Biochemist: What surface does this nanobody cover on its target, a sulfurtransferase from Pseudomonadota?

The target sequence is: MKTIDREQLKRMNEEHHEDFVLINVLPREVFNKRHIRTSINIPVASDDFADQVDRVVGGKNRKIVVYCANFDCDASRKAAAKLDNTGFTDVLDYEGGTQDWFEQKKAA

The starting nanobody is: EVQLVESGGRLVRTGGSLRLSCAASGFTSSISSMGWFRQAPGKEREVVAAILIESGYTWHADFVKGRFTISRDNAKNTVYLQMNSLKPEDTAVYYCAARGWTSSSESTRYWGQGTQVTVSS

Predicted complex (target, then binder):
């Protein structure tokens, strides 16, 4: 299992957006409030989470990026571990989440 | 398996500076990120800054941008938080945290015991 940062995800969205599926793993209500525009929502709390992911992405070898709210949020890491344990072979965790994505400035 | 030890918290005056340190030991090869969190009395814990170990990418919360800087010693498993232009609202217990990967679906975040930062007017 690997992580990616904001700059890597931005490049993937801009250059290779058809190469992967971006999944927000938070509840629908949170997703509807704010999410990365290119992402879909599959809540990790769902009992059949891995089955839903398999149906949506069309195979366990597809590159998947999961994310949640911020660096304090554990949902995306939990989602990545569940998918890895289910046989998905290329799962990345975007640990910074929506907070990192929408806060575009760095401290100098 | 990972131990985190913070140091550097103390009383400082408004406008002052302080540098926090966090040394990681134990099974550190599994750590993917490290960061600083803070919690003031009666408030929820909040993430202050983070660094991804592999890429070196840094992130800072908006409420500290331009004032705090996270960094890492390349030769050590040590992460720093340089805190400048301190304000009374920065008063909190500051926690170092590290996140790693395991073969289970359990959370593998590790926490230090915290270091108190107090900013007086």

Structural biologist: It covers helices and loops rich in acidic residues, including Asp5, Asp72, Asp74, Glu95 and Asp100, along with Phe71 and Arg77. Nanobody numbering is sequential along the chain. Every structure and binding effect we discuss is computed, not measured.

Biochemist: With the starting nanobody as the template, what do R99D and S105M in CDR3 do?

Structural biologist: Predicted affinity is much lower. The binder's Arg99 forms salt bridges with target Asp74 and Glu95, while its Ser105 only grazes target Ala81. The variant has no reliable pose. An aspartate probably repels those acids, but the two swaps can't be separated.

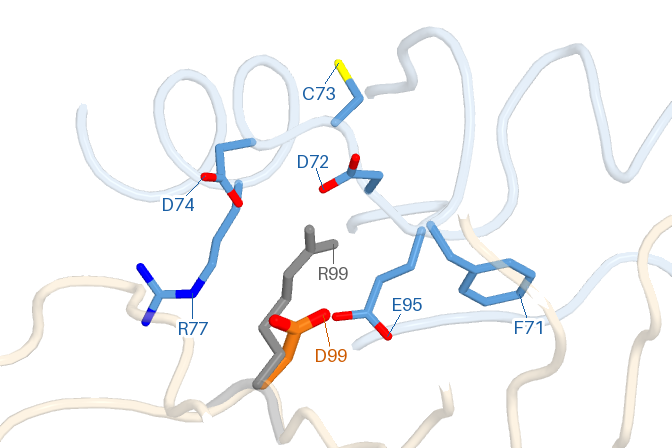
R99D is overlaid on the earlier pose near target Asp74 and Glu95, with the old side chain gray, the new one orange and target residues blue. Each close-up shows one of several predicted models, with close polar atoms joined by dashes; the discussion ignores those that don't recur across predictions.

Biochemist: What about S33R in CDR1?

Structural biologist: The predicted effect is strongly negative. The binder's Ser33 hydrogen-bonds to target Glu95. Arginine's charge looks complementary, but it may be too long for the space; its placement is uncertain.

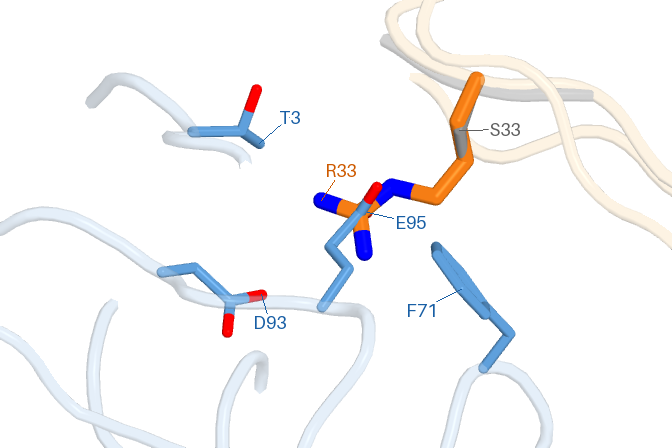
S33R is overlaid on the earlier pose near target Phe71 and Glu95.

Biochemist: And R99Y alone?

Structural biologist: Predicted binding is weaker. Besides its salt bridges, the binder's Arg99 hydrogen-bonds to the target backbone at Phe71 and Cys73. Tyrosine presumably fails to compensate, though its own contacts are unresolved.

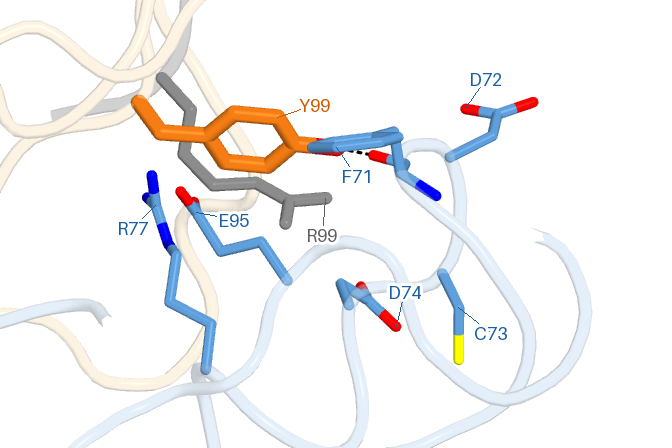
R99Y is shown with target Phe71, Cys73, Asp74 and Glu95.

Biochemist: How does L52D in CDR2 fare?

Structural biologist: It gives far lower predicted affinity. The binder's Leu52 rests against target Asp5. No dependable pose emerges, but putting one carboxylate beside another is a plausible cost.

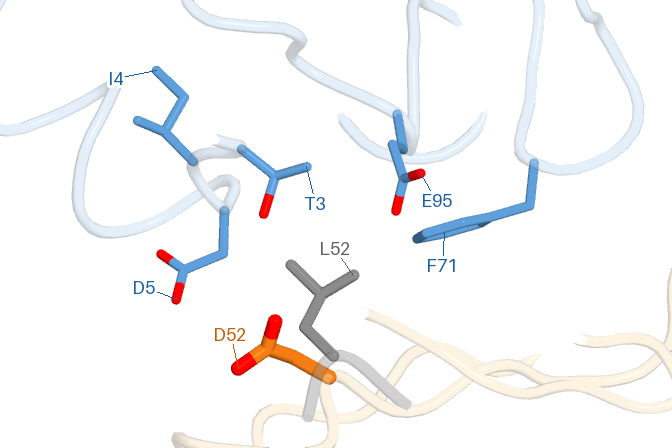
L52D is overlaid on the earlier pose near target Asp5 and Glu95.

Biochemist: What does S104N do in CDR3?

Structural biologist: Its predicted effect is negative. The binder's Ser104 has no consistent target partner and the variant can't be placed reliably, so contacts don't explain this result.

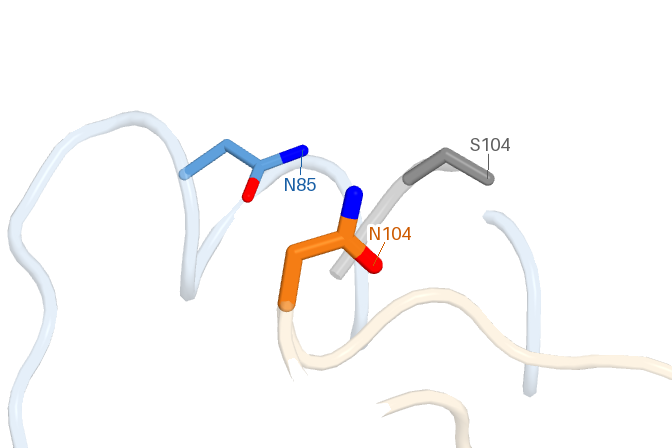
S104N is overlaid on the earlier pose near target Asn85.

Biochemist: And Y57T in CDR2?

Structural biologist: Predicted binding is much weaker. The binder's Tyr57 lies against target Asp5, Arg6 and Asp100, hydrogen-bonding to the last. The new pose is uncertain, but threonine is probably too short to span that patch.

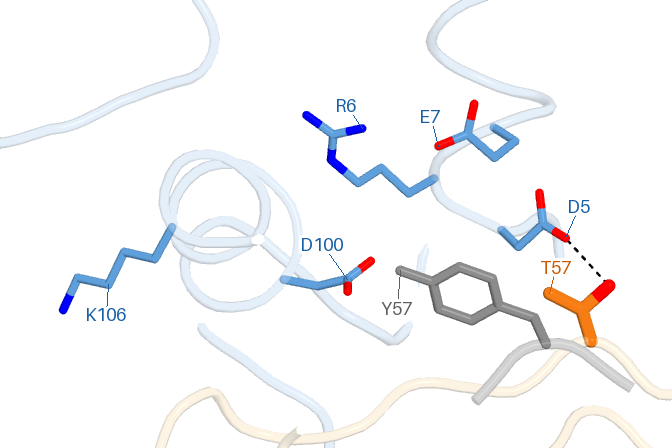
Y57T is shown with target Asp5, Arg6 and Asp100.

Biochemist: What happens with W101D in CDR3?

Structural biologist: Predicted affinity is lower. The binder's Trp101 leans on target Met1 and Arg77. Aspartate could in principle pair with that arginine, but no convincing pose supports this, and losing the broad ring likely matters more.

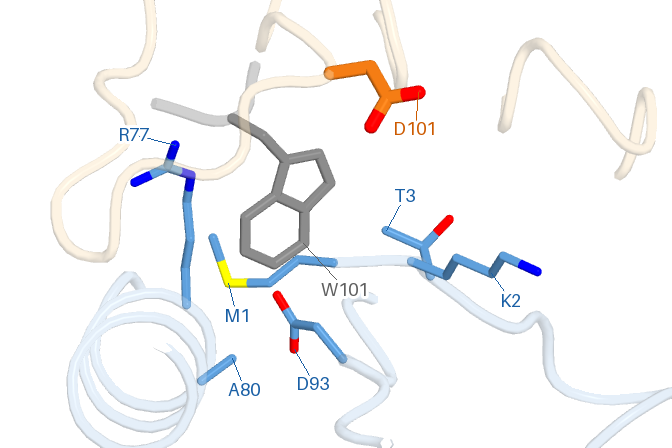
W101D is overlaid on the earlier pose near target Met1 and Arg77.

Biochemist: Suppose Y57K comes with R109H in CDR3?

Structural biologist: Together they have a large negative predicted effect. The binder gives up both the Tyr57 ring and Arg109, which forms salt bridges with target Asp72 and Asp74. Either loss could be responsible, and the new contacts are unknown.

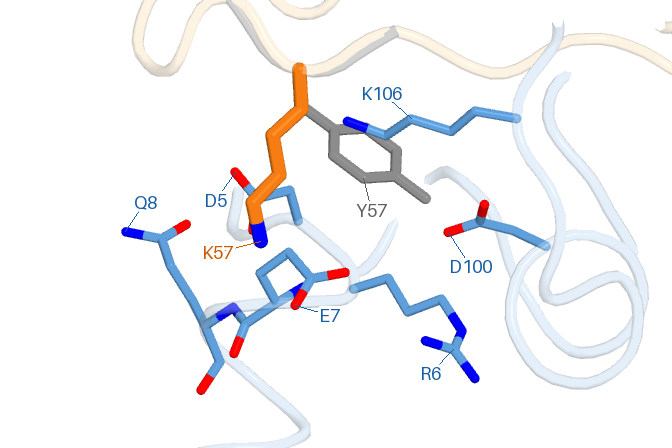
Y57K is overlaid on the earlier pose near target Asp5, Arg6 and Asp100.

Biochemist: What about G100I in CDR3?

Structural biologist: That design has weaker predicted binding. The binder's Gly100 hydrogen-bonds through its backbone to target Arg77. A branched side chain may crowd or reshape the loop, though no trustworthy pose confirms it.

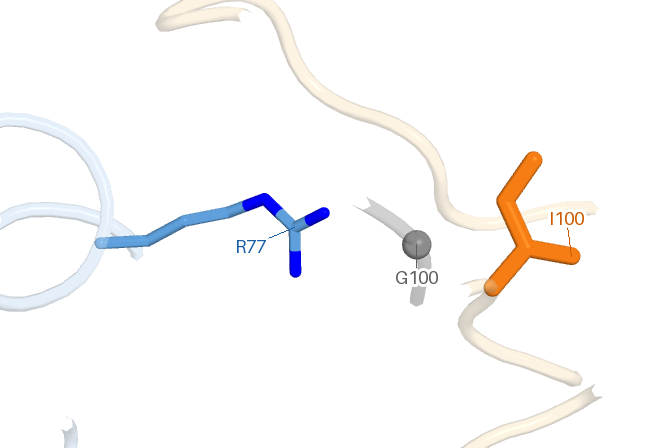
G100I is shown with target Arg77.

Biochemist: And S33D paired with T108F in CDR3?

Structural biologist: Predicted affinity is far lower. The swaps replace the serine bonded to target Glu95 with an acid, and the threonine touching target Arg77 with a bulky ring. With the pose unresolved, repulsion and crowding are both candidates.

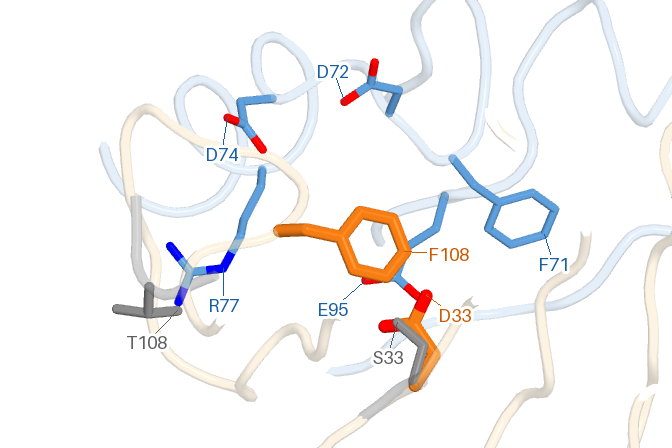
S33D and T108F are overlaid on the earlier pose near target Arg77 and Glu95.

Biochemist: How does S107A in CDR3 fare?

Structural biologist: Predicted binding is much stronger, and this design becomes the template. The binder's Ser107 only brushes target Asp74 and Arg77, whereas alanine nestles against Arg77 and Lys78. Its methyl probably suits their hydrocarbon stems better than a hydroxyl does. Elsewhere, binder Ser105 gains a hydrogen bond to target Asp84, binder Asp62 loses contact with target Glu103, and binder Arg109 loses its bond to the target's Phe71 backbone.

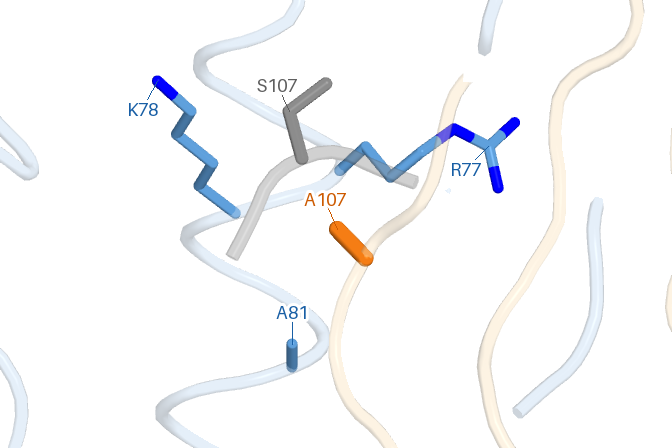
S107A is shown with target Arg77, Lys78 and Ala81, the old binder overlaid on the new pose.

Biochemist: On that template, what does Y57R do?

Structural biologist: The predicted effect is strongly negative. Here the binder's Tyr57 hydrogen-bonds to target Gln104 as well as Asp100. The arginine design has no settled pose; positive charge seems a poor substitute for the ring and hydroxyl, even among acids.

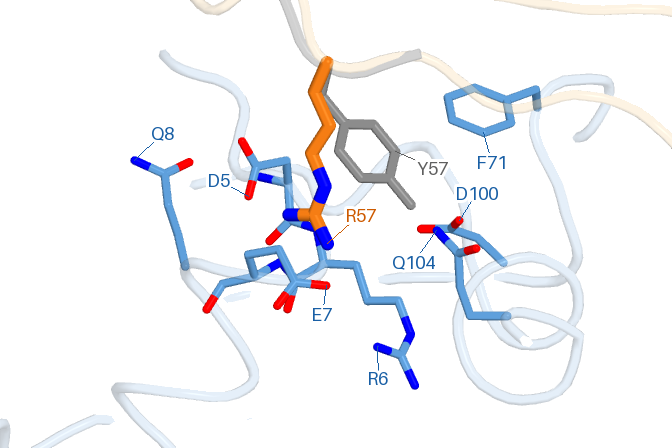
Y57R is overlaid on the earlier pose near target Arg6, Asp100 and Gln104.

Biochemist: And L52R with A107L?

Structural biologist: Predicted binding is far weaker. In the template, Leu52 touches target Asp5 and Glu95, and the alanine sits against target Arg77 and Lys78. Either larger replacement might overfill its site, but neither is tested alone or reliably placed.

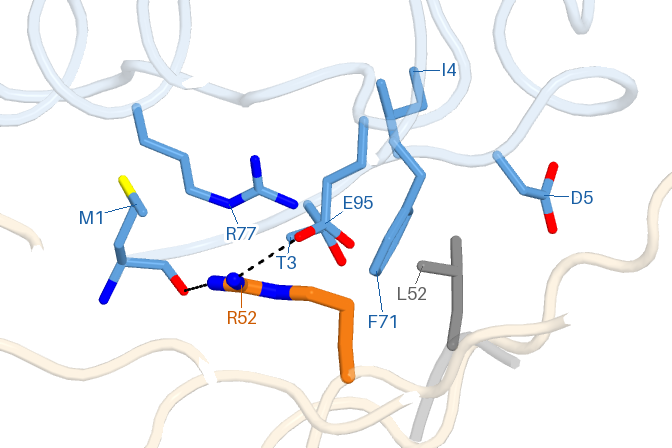
L52R is shown with target Asp5, Phe71 and Glu95.

Biochemist: What about W101Y?

Structural biologist: Predicted affinity is lower. The template's Trp101 spreads across target Met1, Thr3, Arg77 and Asp93, while tyrosine keeps only Met1. The smaller ring apparently can't cover the patch.

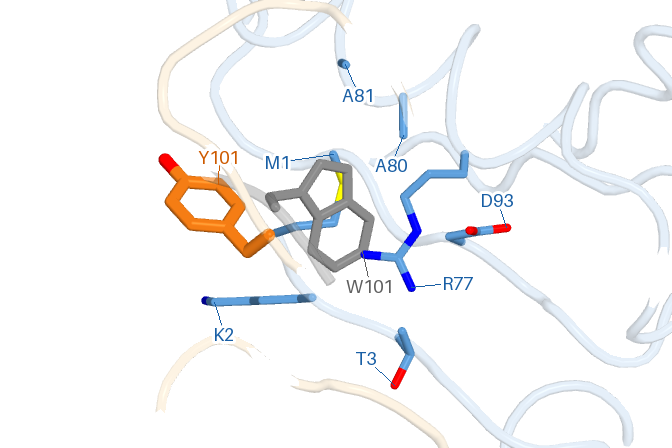
W101Y is shown with target Met1, Thr3, Arg77 and Asp93.

Biochemist: What happens with R99W and S104T?

Structural biologist: The predicted effect is positive, and both swaps join the template. In the outgoing template, Arg99 bonds to the target backbone but lacks its earlier salt bridges and sits near the like charge of target Arg77. Tryptophan lies against target Phe71 and Arg77 and hydrogen-bonds to Glu95. Binder Thr104, like the serine, hardly reaches target Asn85, so tryptophan is the likelier contributor, though no design isolates it.

Neighbours shift too. Binder Leu52 meets target Phe71, binder Asp62 regains target Glu103, and the binder's Thr108 backbone bonds to target Arg77. Binder Ser32 loses its bond to that arginine, and binder Arg109 loses its salt bridge and hydrogen bond to target Asp72.

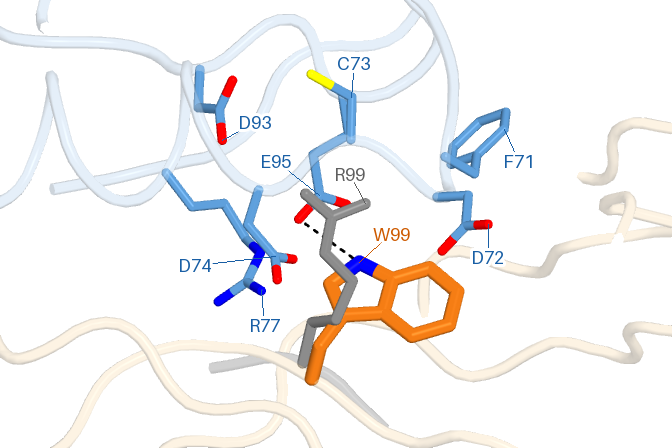
R99W is shown with target Phe71, Arg77 and Glu95.

Biochemist: How does W59L in CDR2 fare?

Structural biologist: It gives much lower predicted affinity. The binder's Trp59 contacts target Phe71, Gln99 and Asp100. Leucine is hydrophobic too, but probably lacks the reach; its position is uncertain.

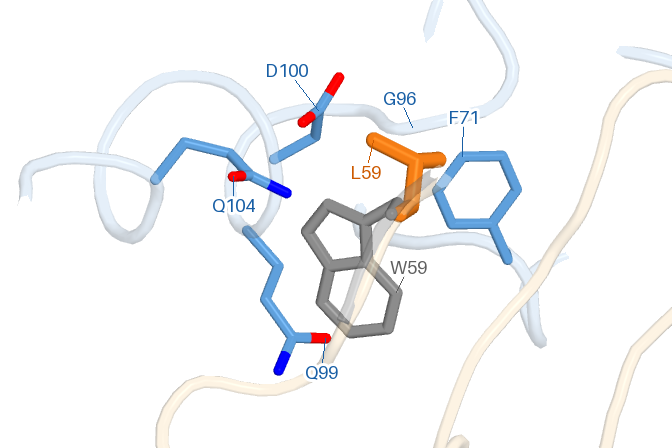
W59L is overlaid on the earlier pose near target Phe71, Gln99 and Asp100.

Biochemist: And S33F?

Structural biologist: Predicted binding is much weaker. Phenylalanine can't make serine's hydrogen bond to target Glu95, and no firm pose emerges. Taken with the arginine and aspartate designs, this suggests a site for something small, neutral and polar.

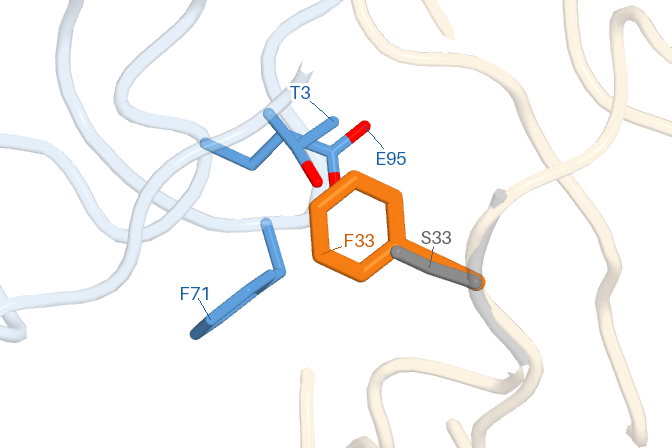
S33F is overlaid on the earlier pose near target Phe71 and Glu95.

Biochemist: What does W101R do?

Structural biologist: It has a large negative predicted effect. The template's Trp101 covers its patch and also hydrogen-bonds to the target's Arg77 backbone. The new contacts are unresolved, but arginine lacks the broad ring and may repel target Arg77.

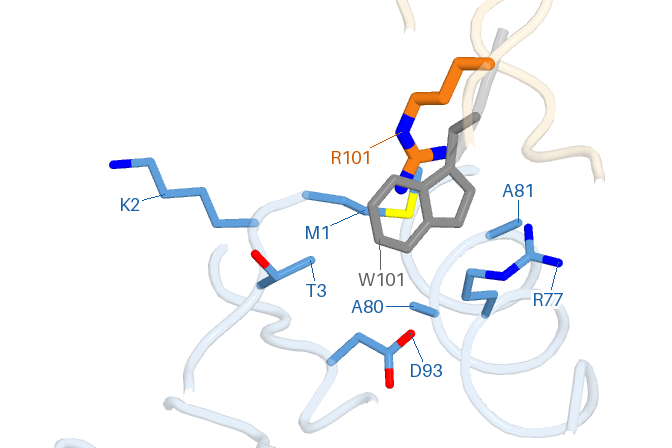
W101R is overlaid on the earlier pose near target Met1, Arg77 and Asp93.

Biochemist: Which design comes out best overall?

Structural biologist: The one carrying R99W, S104T and S107A. Its predicted binding is much stronger than the starting nanobody's, with moderate confidence in the modelled interface.

Its sequence is: EVQLVESGGRLVRTGGSLRLSCAASGFTSSISSMGWFRQAPGKEREVVAAILIESGYTWHADFVKGRFTISRDNAKNTVYLQMNSLKPEDTAVYYCAAWGWTSTSEATRYWGQGTQVTVSS

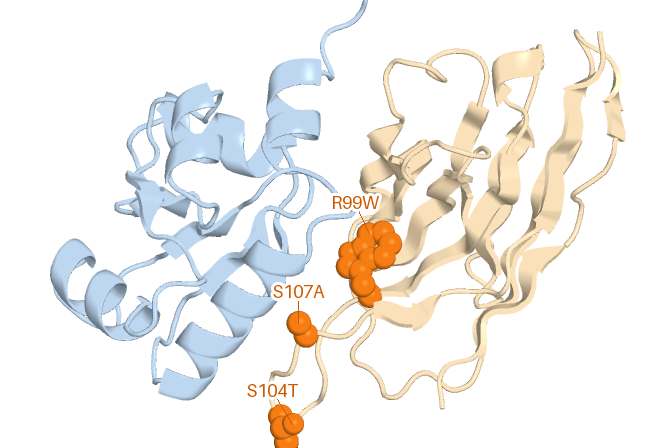
The final complex shows the target in pale blue, the binder in pale orange and side chains that differ from the start as orange spheres.

Biochemist: So what does this target want from a binder?

Structural biologist: The predictions favor broad aromatic side chains: binder Tyr57 and Trp59 around target Asp100, binder Trp101 across target Met1 and Arg77, and probably binder Trp99 against target Phe71 and Arg77. They favor small residues alongside, with binder Ser33 bonding to target Glu95, and binder Gly100 and Ala107 beside target Arg77. The best design also keeps Leu52 against target Asp5, and its Arg45 and Arg109 pair with target Asp72 and Asp74 respectively.

They disfavor shrinking those rings, adding bulk at the small positions and placing acids beside the target's acids. Although the surface is acidic, every design that introduces an arginine has much lower predicted affinity, so fit appears to matter more than added positive charge.